Researcher: The target is an ABM domain-containing protein.

Target sequence: MHEITLIVKYFIKDDMLNEFLAVLKNNGFPEVVQSENGCIEYNYFVPAFGKENVVVLIEKWESEKLQKEHLNTPHMQKMKTFKDSFVEKTTVEIF

Starting binder: MSEEEKYKKKAEEQLKEYIEEYKKLKKEGASEKKIKEVKIDVKIIKELIEFGLYGGVEEYLKLKK

Predicted structure:
Amino acid sequence: MHEITLIVKYFIKDDMLNEFLAVLKNNGFPEVVQSENGCIEYNYFVPAFGKENVVVLIEKWESEKLQKEHLNTPHMQKMKTFKDSFVEKTTVEIF
Amino acid sequence: MSEEEKYKKKAEEQLKEYIEEYKKLKKEGASEKKIKEVKIDVKIIKELIEFGLYGGVEEYLKLKK
């Protein structure tokens, strides 16, 4: 069983960063994920001074299997219903 | 020096420290797990700097402790 780390970047649509963060918070993110079995880290990082309209998400999971189970949770299914309203592009790197 | 530039300088110093730690661990023959952990930290710090999230570097390092 191998721990995995994900670096996720959400490239946000113009002027939608604060609204995206508010919707995430209203749906219990990141805490609802941090409470999942196998979640070691799940944290958002946002620009304060940056020129980029991006949110970086760092995830660490006890295994790939547990990260896959995370994707099937009700809160992740709910997040899929609103993400594309705010996010133009998502990139994922796994280590 | 602007506030942004102060955060950038600190983030770059932290990156240098983690790169040096990575090199030290490899030279000392530390465990593969420990070396991988620091390598991932270096990658994360680089990504945060690349996208201008300079204060996020210190925040990330505090959260992982």

Modeller: Every structure and binding outcome here is computed; none is measured.

Researcher: Consider Ile40→Thr in the binder's second helix. Does it raise, lower or preserve binding?

Modeller: It is predicted to preserve it. Ile40 rests against target Thr5 and Phe95, while threonine reaches only Thr5. Binder Tyr60 and Lys65 gain contacts, which may compensate. Only an improvement is carried forward, so the starting binder remains the parent sequence.

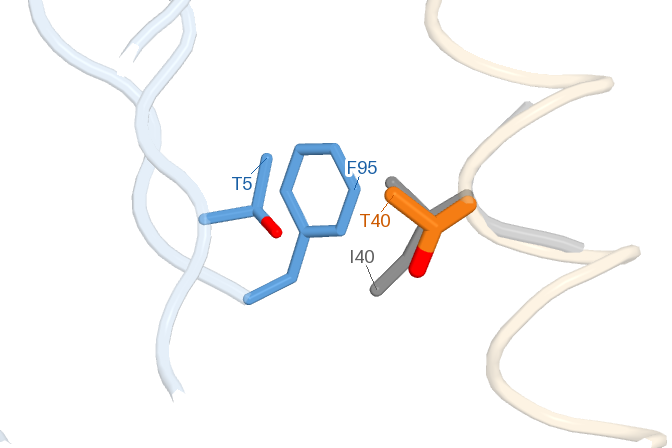
Ile40→Thr beside target Thr5 and Phe95, with the old side chain gray, the new one orange and target residues blue. Dashes in these pictures mark polar contacts in a single prediction; the discussion ignores those that don't recur across predictions.

Researcher: Is it true that Glu3→Phe and Glu4→Phe in the first helix, with Lys64→His in the third, would leave binding unaffected?

Modeller: No, predicted binding drops sharply. Both glutamates lie against target Phe49, but neither phenylalanine finds a steady partner. The binder shifts, and its position 64 grazes target Asn18 instead of Glu41. No single mutation can be blamed.

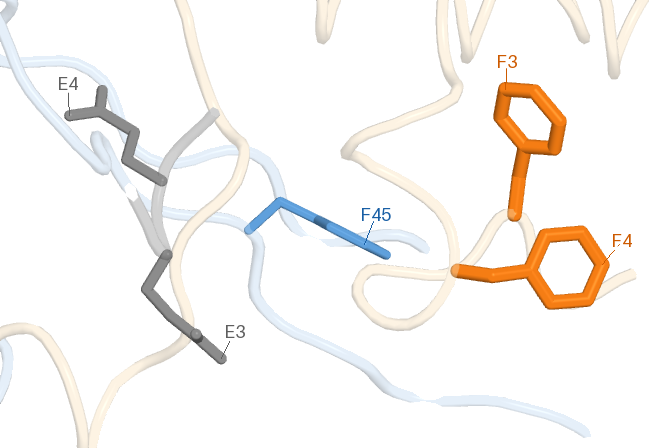
Glu3→Phe and Glu4→Phe with target Phe45, the parent overlaid on the variant's pose.

Researcher: Should Lys36→Phe, Lys43→Ile and Tyr60→Glu go into the affinity-maturation round?

Modeller: No; they seem to undermine modelled binding badly. In the second helix, Phe36 and Ile43 both touch target Phe95, but Lys43's salt bridge to target Glu93 is gone. In the third, Glu60 meets target Asn43 where tyrosine met Phe45. The pose moves, and binder Glu59 and Leu63 also leave that ring.

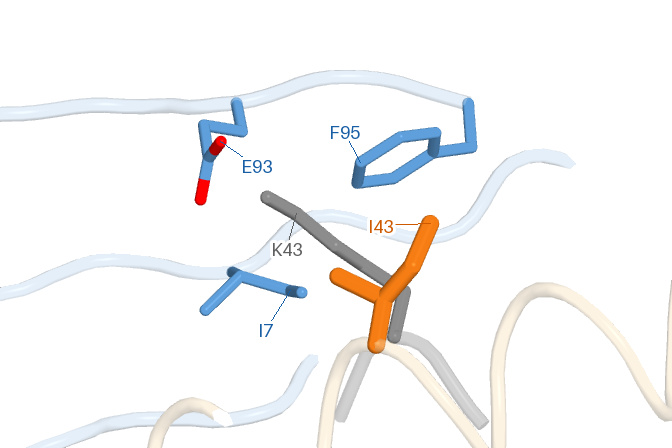
Lys43→Ile with target Ile7, Glu93 and Phe95.

Researcher: Is Lys43→Gln with Ile44→Thr expected to enhance or reduce affinity?

Modeller: It is expected to reduce it. Gln43 gives up the salt bridge to target Glu93, though it keeps Phe95 and adds Ile7. Its neighbour Ile44 spans target Ile7 and Ile58, two hydrophobic strand residues, whereas threonine reaches only Ile58.

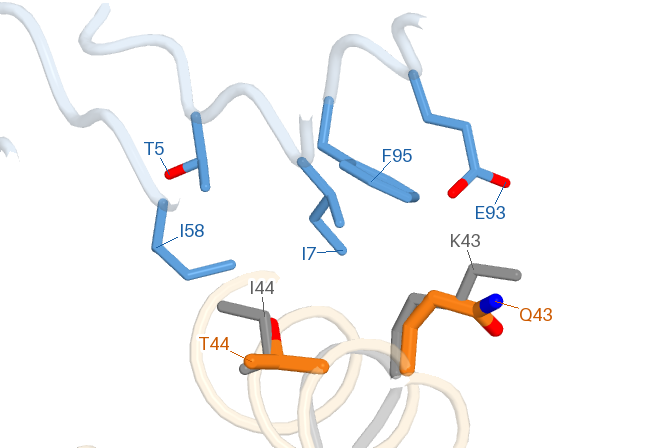
Lys43→Gln and Ile44→Thr with target Thr5, Ile7, Ile58, Glu93 and Phe95.

Researcher: If you tried Tyr7→Leu, Glu59→Phe and Tyr60→Leu, what would you anticipate?

Modeller: A large decline in predicted binding. Leu7 still meets target Phe49, and Phe59 and Leu60 still meet target Phe45, so those contacts explain little. Elsewhere, binder Glu47 loses target Ile7, binder Leu63 loses Phe45, and binder Lys64 approaches target Lys60, which may repel it.

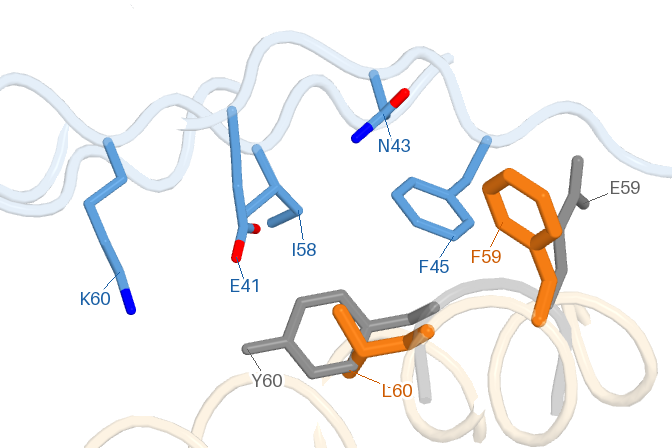
Tyr60→Leu and Glu59→Phe with target Glu41, Asn43, Phe45, Ile58 and Lys60.

Researcher: True or false: relative to the parent sequence, Ile44→Thr alone would favor binding.

Modeller: False; it strongly disfavors computed binding. Threonine again keeps target Ile58 and loses Ile7, and a smaller, polar side chain probably suits this greasy patch poorly. The drop is milder when Lys43→Gln accompanies it, perhaps because that glutamine covers Ile7.

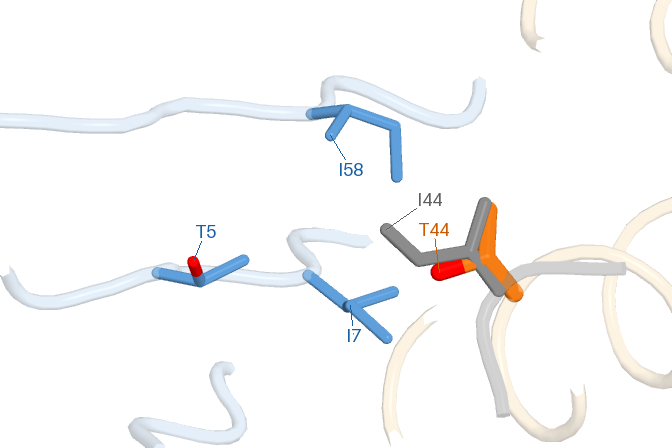
Ile44→Thr with target Thr5, Ile7 and Ile58.

Researcher: Consider Lys36→Ala, Glu47→Leu and Phe51→Val, all in the second helix. Do they raise, lower or preserve binding?

Modeller: They lower it in the prediction. Leu47 keeps target Ile7 but cannot form glutamate's salt bridge to target Lys9. Phe51 touches target Lys9, Phe11 and Val54, while valine retains only Val54. Ala36 gives up only marginal contacts. Their separate effects are unresolved.

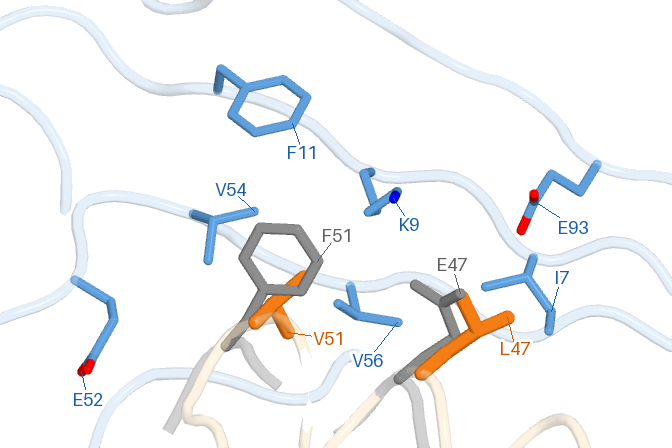
Glu47→Leu and Phe51→Val with target Ile7, Lys9, Phe11, Val54 and Glu93.

Researcher: Is it true that Ile40→Leu with Leu48→Trp would leave binding unaffected?

Modeller: No, predicted binding falls steeply, and the binder cannot be placed reliably. In the parent sequence, Ile40 meets target Thr5 and Phe95, and Leu48 nestles against target Phe45 and Val56. Tryptophan may be too bulky there, though Leu40 could also contribute.

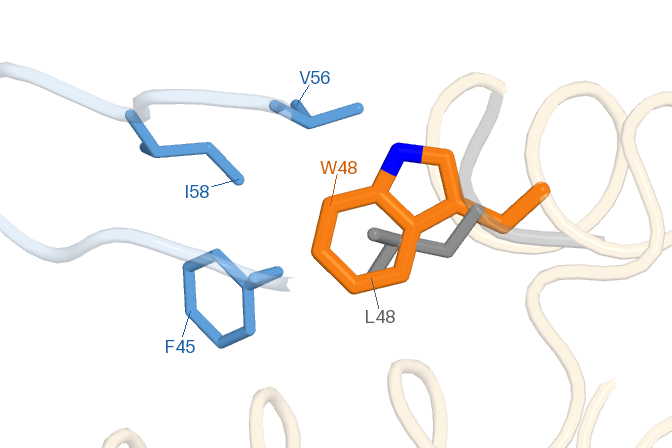
Leu48→Trp with target Phe45, Val56 and Ile58.

Researcher: Should Glu47→Phe and Lys64→Asp go into the maturation round?

Modeller: No; they seem to undermine predicted binding severely, leaving no trustworthy pose. Phenylalanine cannot replace Glu47's salt bridge to target Lys9, and aspartate puts a negative charge where Lys64 brushes target Glu41. Either could be costly.

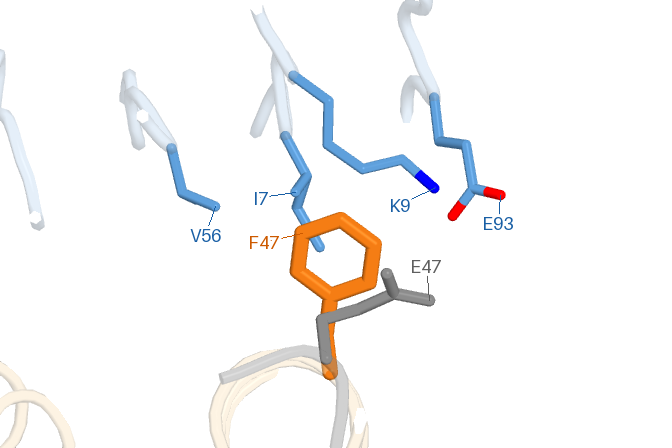
Glu47→Phe with target Ile7, Lys9, Val56 and Glu93.

Researcher: Is Phe51→Arg expected to enhance or reduce affinity?

Modeller: It is expected to enhance it, and this variant becomes the parent sequence. Arginine's long side chain keeps the contacts with target Lys9, Phe11 and Val54 and adds a salt bridge to Glu52 in a target loop. Binder Glu47 also settles against Lys9. These gains plausibly outweigh having arginine's positive charge near that lysine.

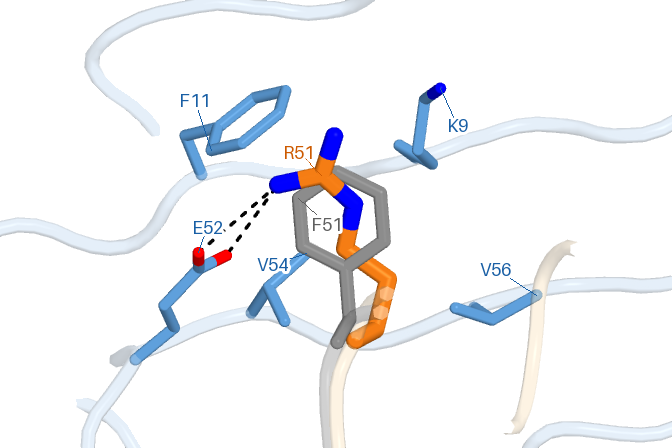
Phe51→Arg with target Lys9, Phe11, Glu52, Val54 and Val56.

Researcher: If you tried Lys64→Gln, what would you anticipate?

Modeller: Essentially no change in predicted binding, so the parent sequence stays. Near the binder's end, lysine only skims target Glu41, while glutamine hydrogen-bonds to target Glu41 and Lys60. Binder Glu59 meanwhile loses target Phe45. The new bonds may do little more than replace bonds to water.

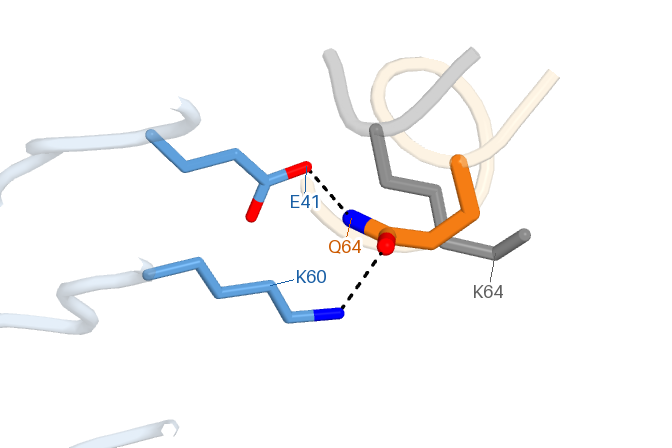
Lys64→Gln with target Glu41 and Lys60.

Researcher: True or false: Lys39→Phe, Gly55→Pro and Lys64→Gln together would favor binding over the parent sequence.

Modeller: True, as modelled, and all three are carried forward. Neither Lys39 nor Gly55 has a steady partner. Now Phe39 lies against target Phe95, and Pro55, at the start of the third helix, meets target Ala48 and Phe49. Gln64 makes the same hydrogen bonds as before. Since it is neutral alone, the gain probably involves one or both new hydrophobic residues.

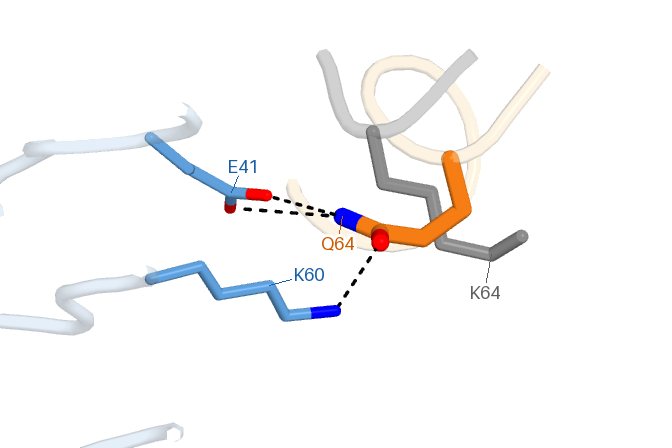
Lys64→Gln beside target Glu41 and Lys60.

Researcher: Consider Pro55→Ile. Does it raise, lower or preserve binding?

Modeller: It greatly lowers predicted binding. Isoleucine keeps target Ala48 and gains a backbone hydrogen bond with Val46, but loses Phe49. Binder Phe39 leaves target Phe95, and binder Tyr60 and Gln64 lose their hydrogen bonds to target Lys60. Proline's rigid ring may help seat the whole helix.

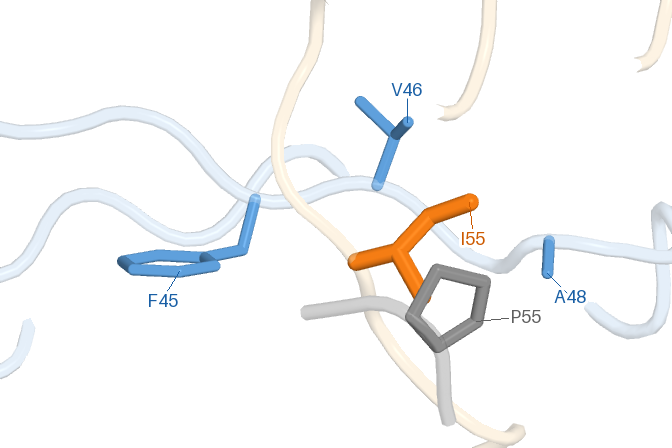
Pro55→Ile with target Phe45, Val46 and Ala48, the parent overlaid on the variant's pose.

Researcher: Is it true that Glu17→Ile with Leu53→Phe would leave binding unaffected?

Modeller: No, computed binding drops heavily, and no dependable arrangement emerges. Glu17, in the first helix, has no lasting target contact. Leu53, in the loop between the second and third helices, fits among target Phe45, Val46, Pro47 and Val56. A ring may fit poorly there, though Ile17 could affect the binder's fold.

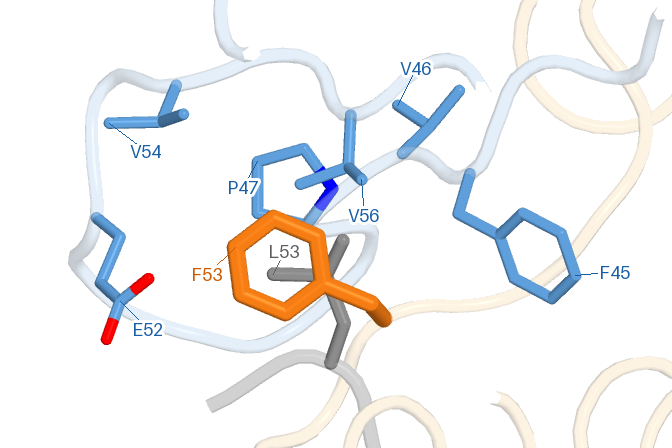
Leu53→Phe with target Phe45, Val46, Pro47 and Val56.

Researcher: Should Ile40→Thr go into the maturation round on the current parent sequence?

Modeller: It is optional; predicted binding seems unaffected, and isoleucine stays. Threonine again holds target Thr5 and loses Phe95. Binder Phe39 also loses that ring, while binder Lys43 gains a salt bridge to target Glu93, possibly balancing the loss.

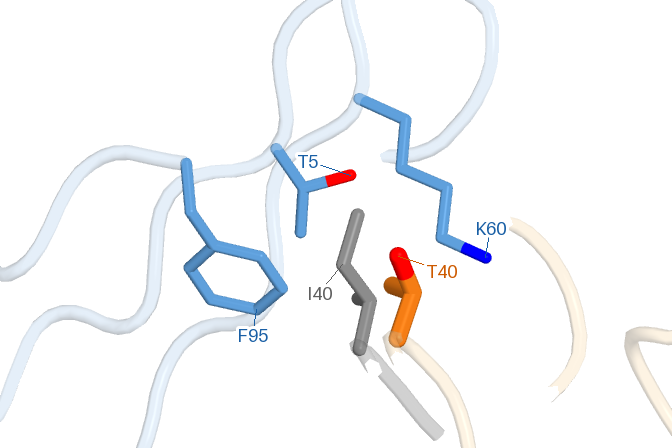
Ile40→Thr with target Thr5, Lys60 and Phe95.

Researcher: Is Leu53→Phe with Glu59→Met expected to enhance or reduce affinity?

Modeller: It is expected to reduce it greatly. Phe53 touches the same target residues as leucine, and Met59, like glutamate, only grazes target Phe45. Binder Glu3 loses target Phe49, but the contacts hardly explain so large a drop. Both variants containing Phe53 fare badly, which casts suspicion on it without isolating it.

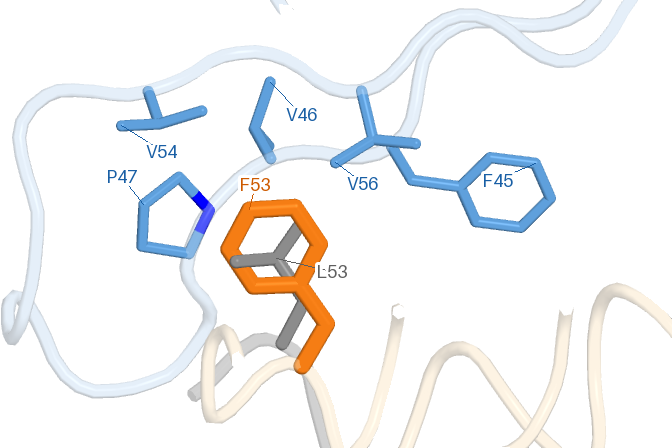
Leu53→Phe with target Phe45, Val46, Pro47, Val54 and Val56.

Researcher: If you tried Glu4→Phe with Tyr60→Phe, what would you anticipate?

Modeller: A steep decline in modelled binding. Phe4 keeps target Phe49 and adds Ala48, but the binder changes position. Its Tyr60 lies against target Phe45 and hydrogen-bonds to target Lys60, whereas Phe60 ends up by target Asn18, Leu21, Val46 and Pro47. The missing hydroxyl may matter, though the earlier variant containing Phe4 also shifts.

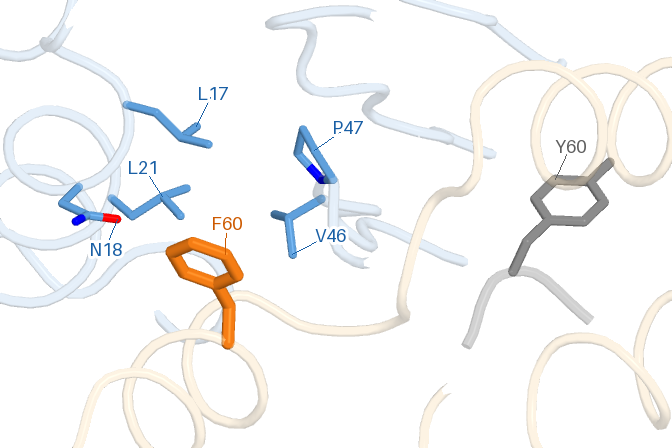
Tyr60→Phe with target Leu17, Asn18, Leu21, Val46 and Pro47, the parent overlaid on the variant's pose.

Researcher: True or false: relative to the parent sequence, Leu53→Asp would favor binding.

Modeller: False; it strongly disfavors predicted binding, and the binder's placement becomes uncertain. Leucine sits on the hydrophobic surface formed by target Phe45, Val46, Pro47 and Val56. A short, charged aspartate would probably cover less of it and pay a high price for shedding water.

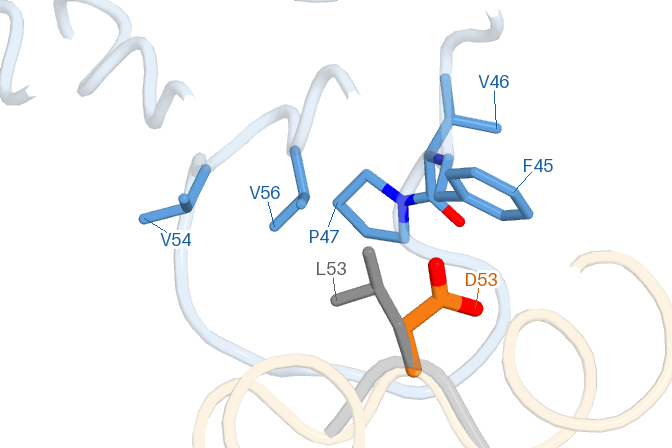
Leu53→Asp with target Phe45, Val46, Pro47, Val54 and Val56, the variant overlaid on the parent's pose.

Researcher: Consider Lys36→Arg with Arg51→Ala. Does the pair raise, lower or preserve binding?

Modeller: It raises predicted binding, and both mutations are kept. Where Lys36 only brushes target Glu3 and Phe95, arginine hydrogen-bonds to their backbone. Ala51 touches target Val54, giving up arginine's contacts with Lys9 and Phe11 and its salt bridge to Glu52, so that bridge appears dispensable. It also removes a positive charge beside target Lys9, which now pairs with binder Glu50. Either mutation could account for the gain.

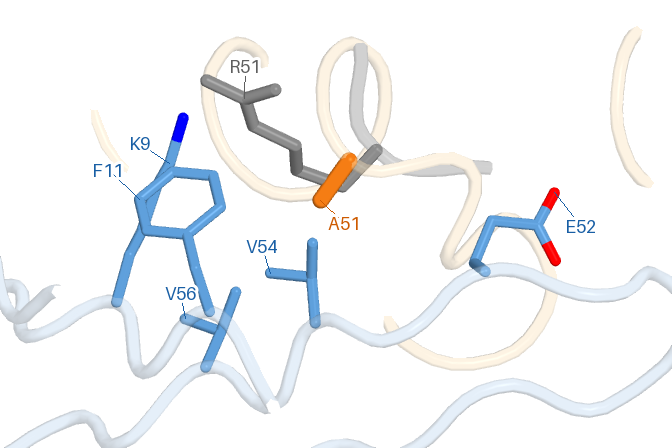
Arg51→Ala with target Lys9, Phe11, Glu52, Val54 and Val56.

Researcher: Which design is best overall?

Modeller: That last variant, which is predicted to bind far better than the start and has a confidently modelled interface. It carries Lys36→Arg, Lys39→Phe, Phe51→Ala, Gly55→Pro and Lys64→Gln.

Final binder: MSEEEKYKKKAEEQLKEYIEEYKKLKKEGASEKKIREVFIDVKIIKELIEAGLYPGVEEYLKLQK

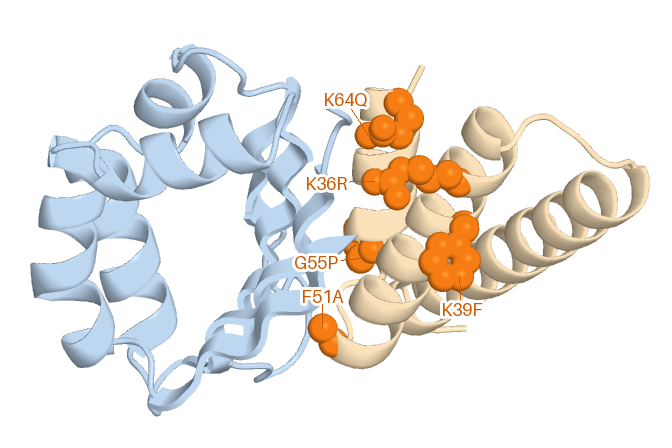
The whole final complex, with the target pale blue, the binder pale orange and side chains that differ from the start as orange spheres.

Researcher: What does this target want from a binder?

Modeller: The predictions favor a centre of medium-sized hydrophobic side chains: binder Ile44 on target Ile7 and Ile58, and binder Leu48 and Leu53 around target Phe45 and Val56. Beside these, they favor proline at binder position 55, against target Ala48 and Phe49, with binder Glu3, Glu4 and Tyr7 also meeting that ring. The case is firmest for Ile44, Leu53 and Pro55, each supported by a single mutation.

Around that centre, they favor matched polar partners: binder Glu47 and Glu50 for target Lys9, and binder Tyr60, which both covers target Phe45 and hydrogen-bonds to target Lys60. Binder Arg36 and Phe39 engage target Phe95, although each arrives alongside other mutations. There is more freedom at binder position 40, which accepts isoleucine or threonine, at 64, which accepts lysine or glutamine, and at 51, where both arginine and alanine appear in improved variants.

The predictions argue against threonine at binder position 44, aspartate at 53 and isoleucine at 55. On the weaker evidence of combined mutations, they also discourage aromatic rings at binder positions 3, 4, 48 and 53, and the loss of Glu47 or Tyr60.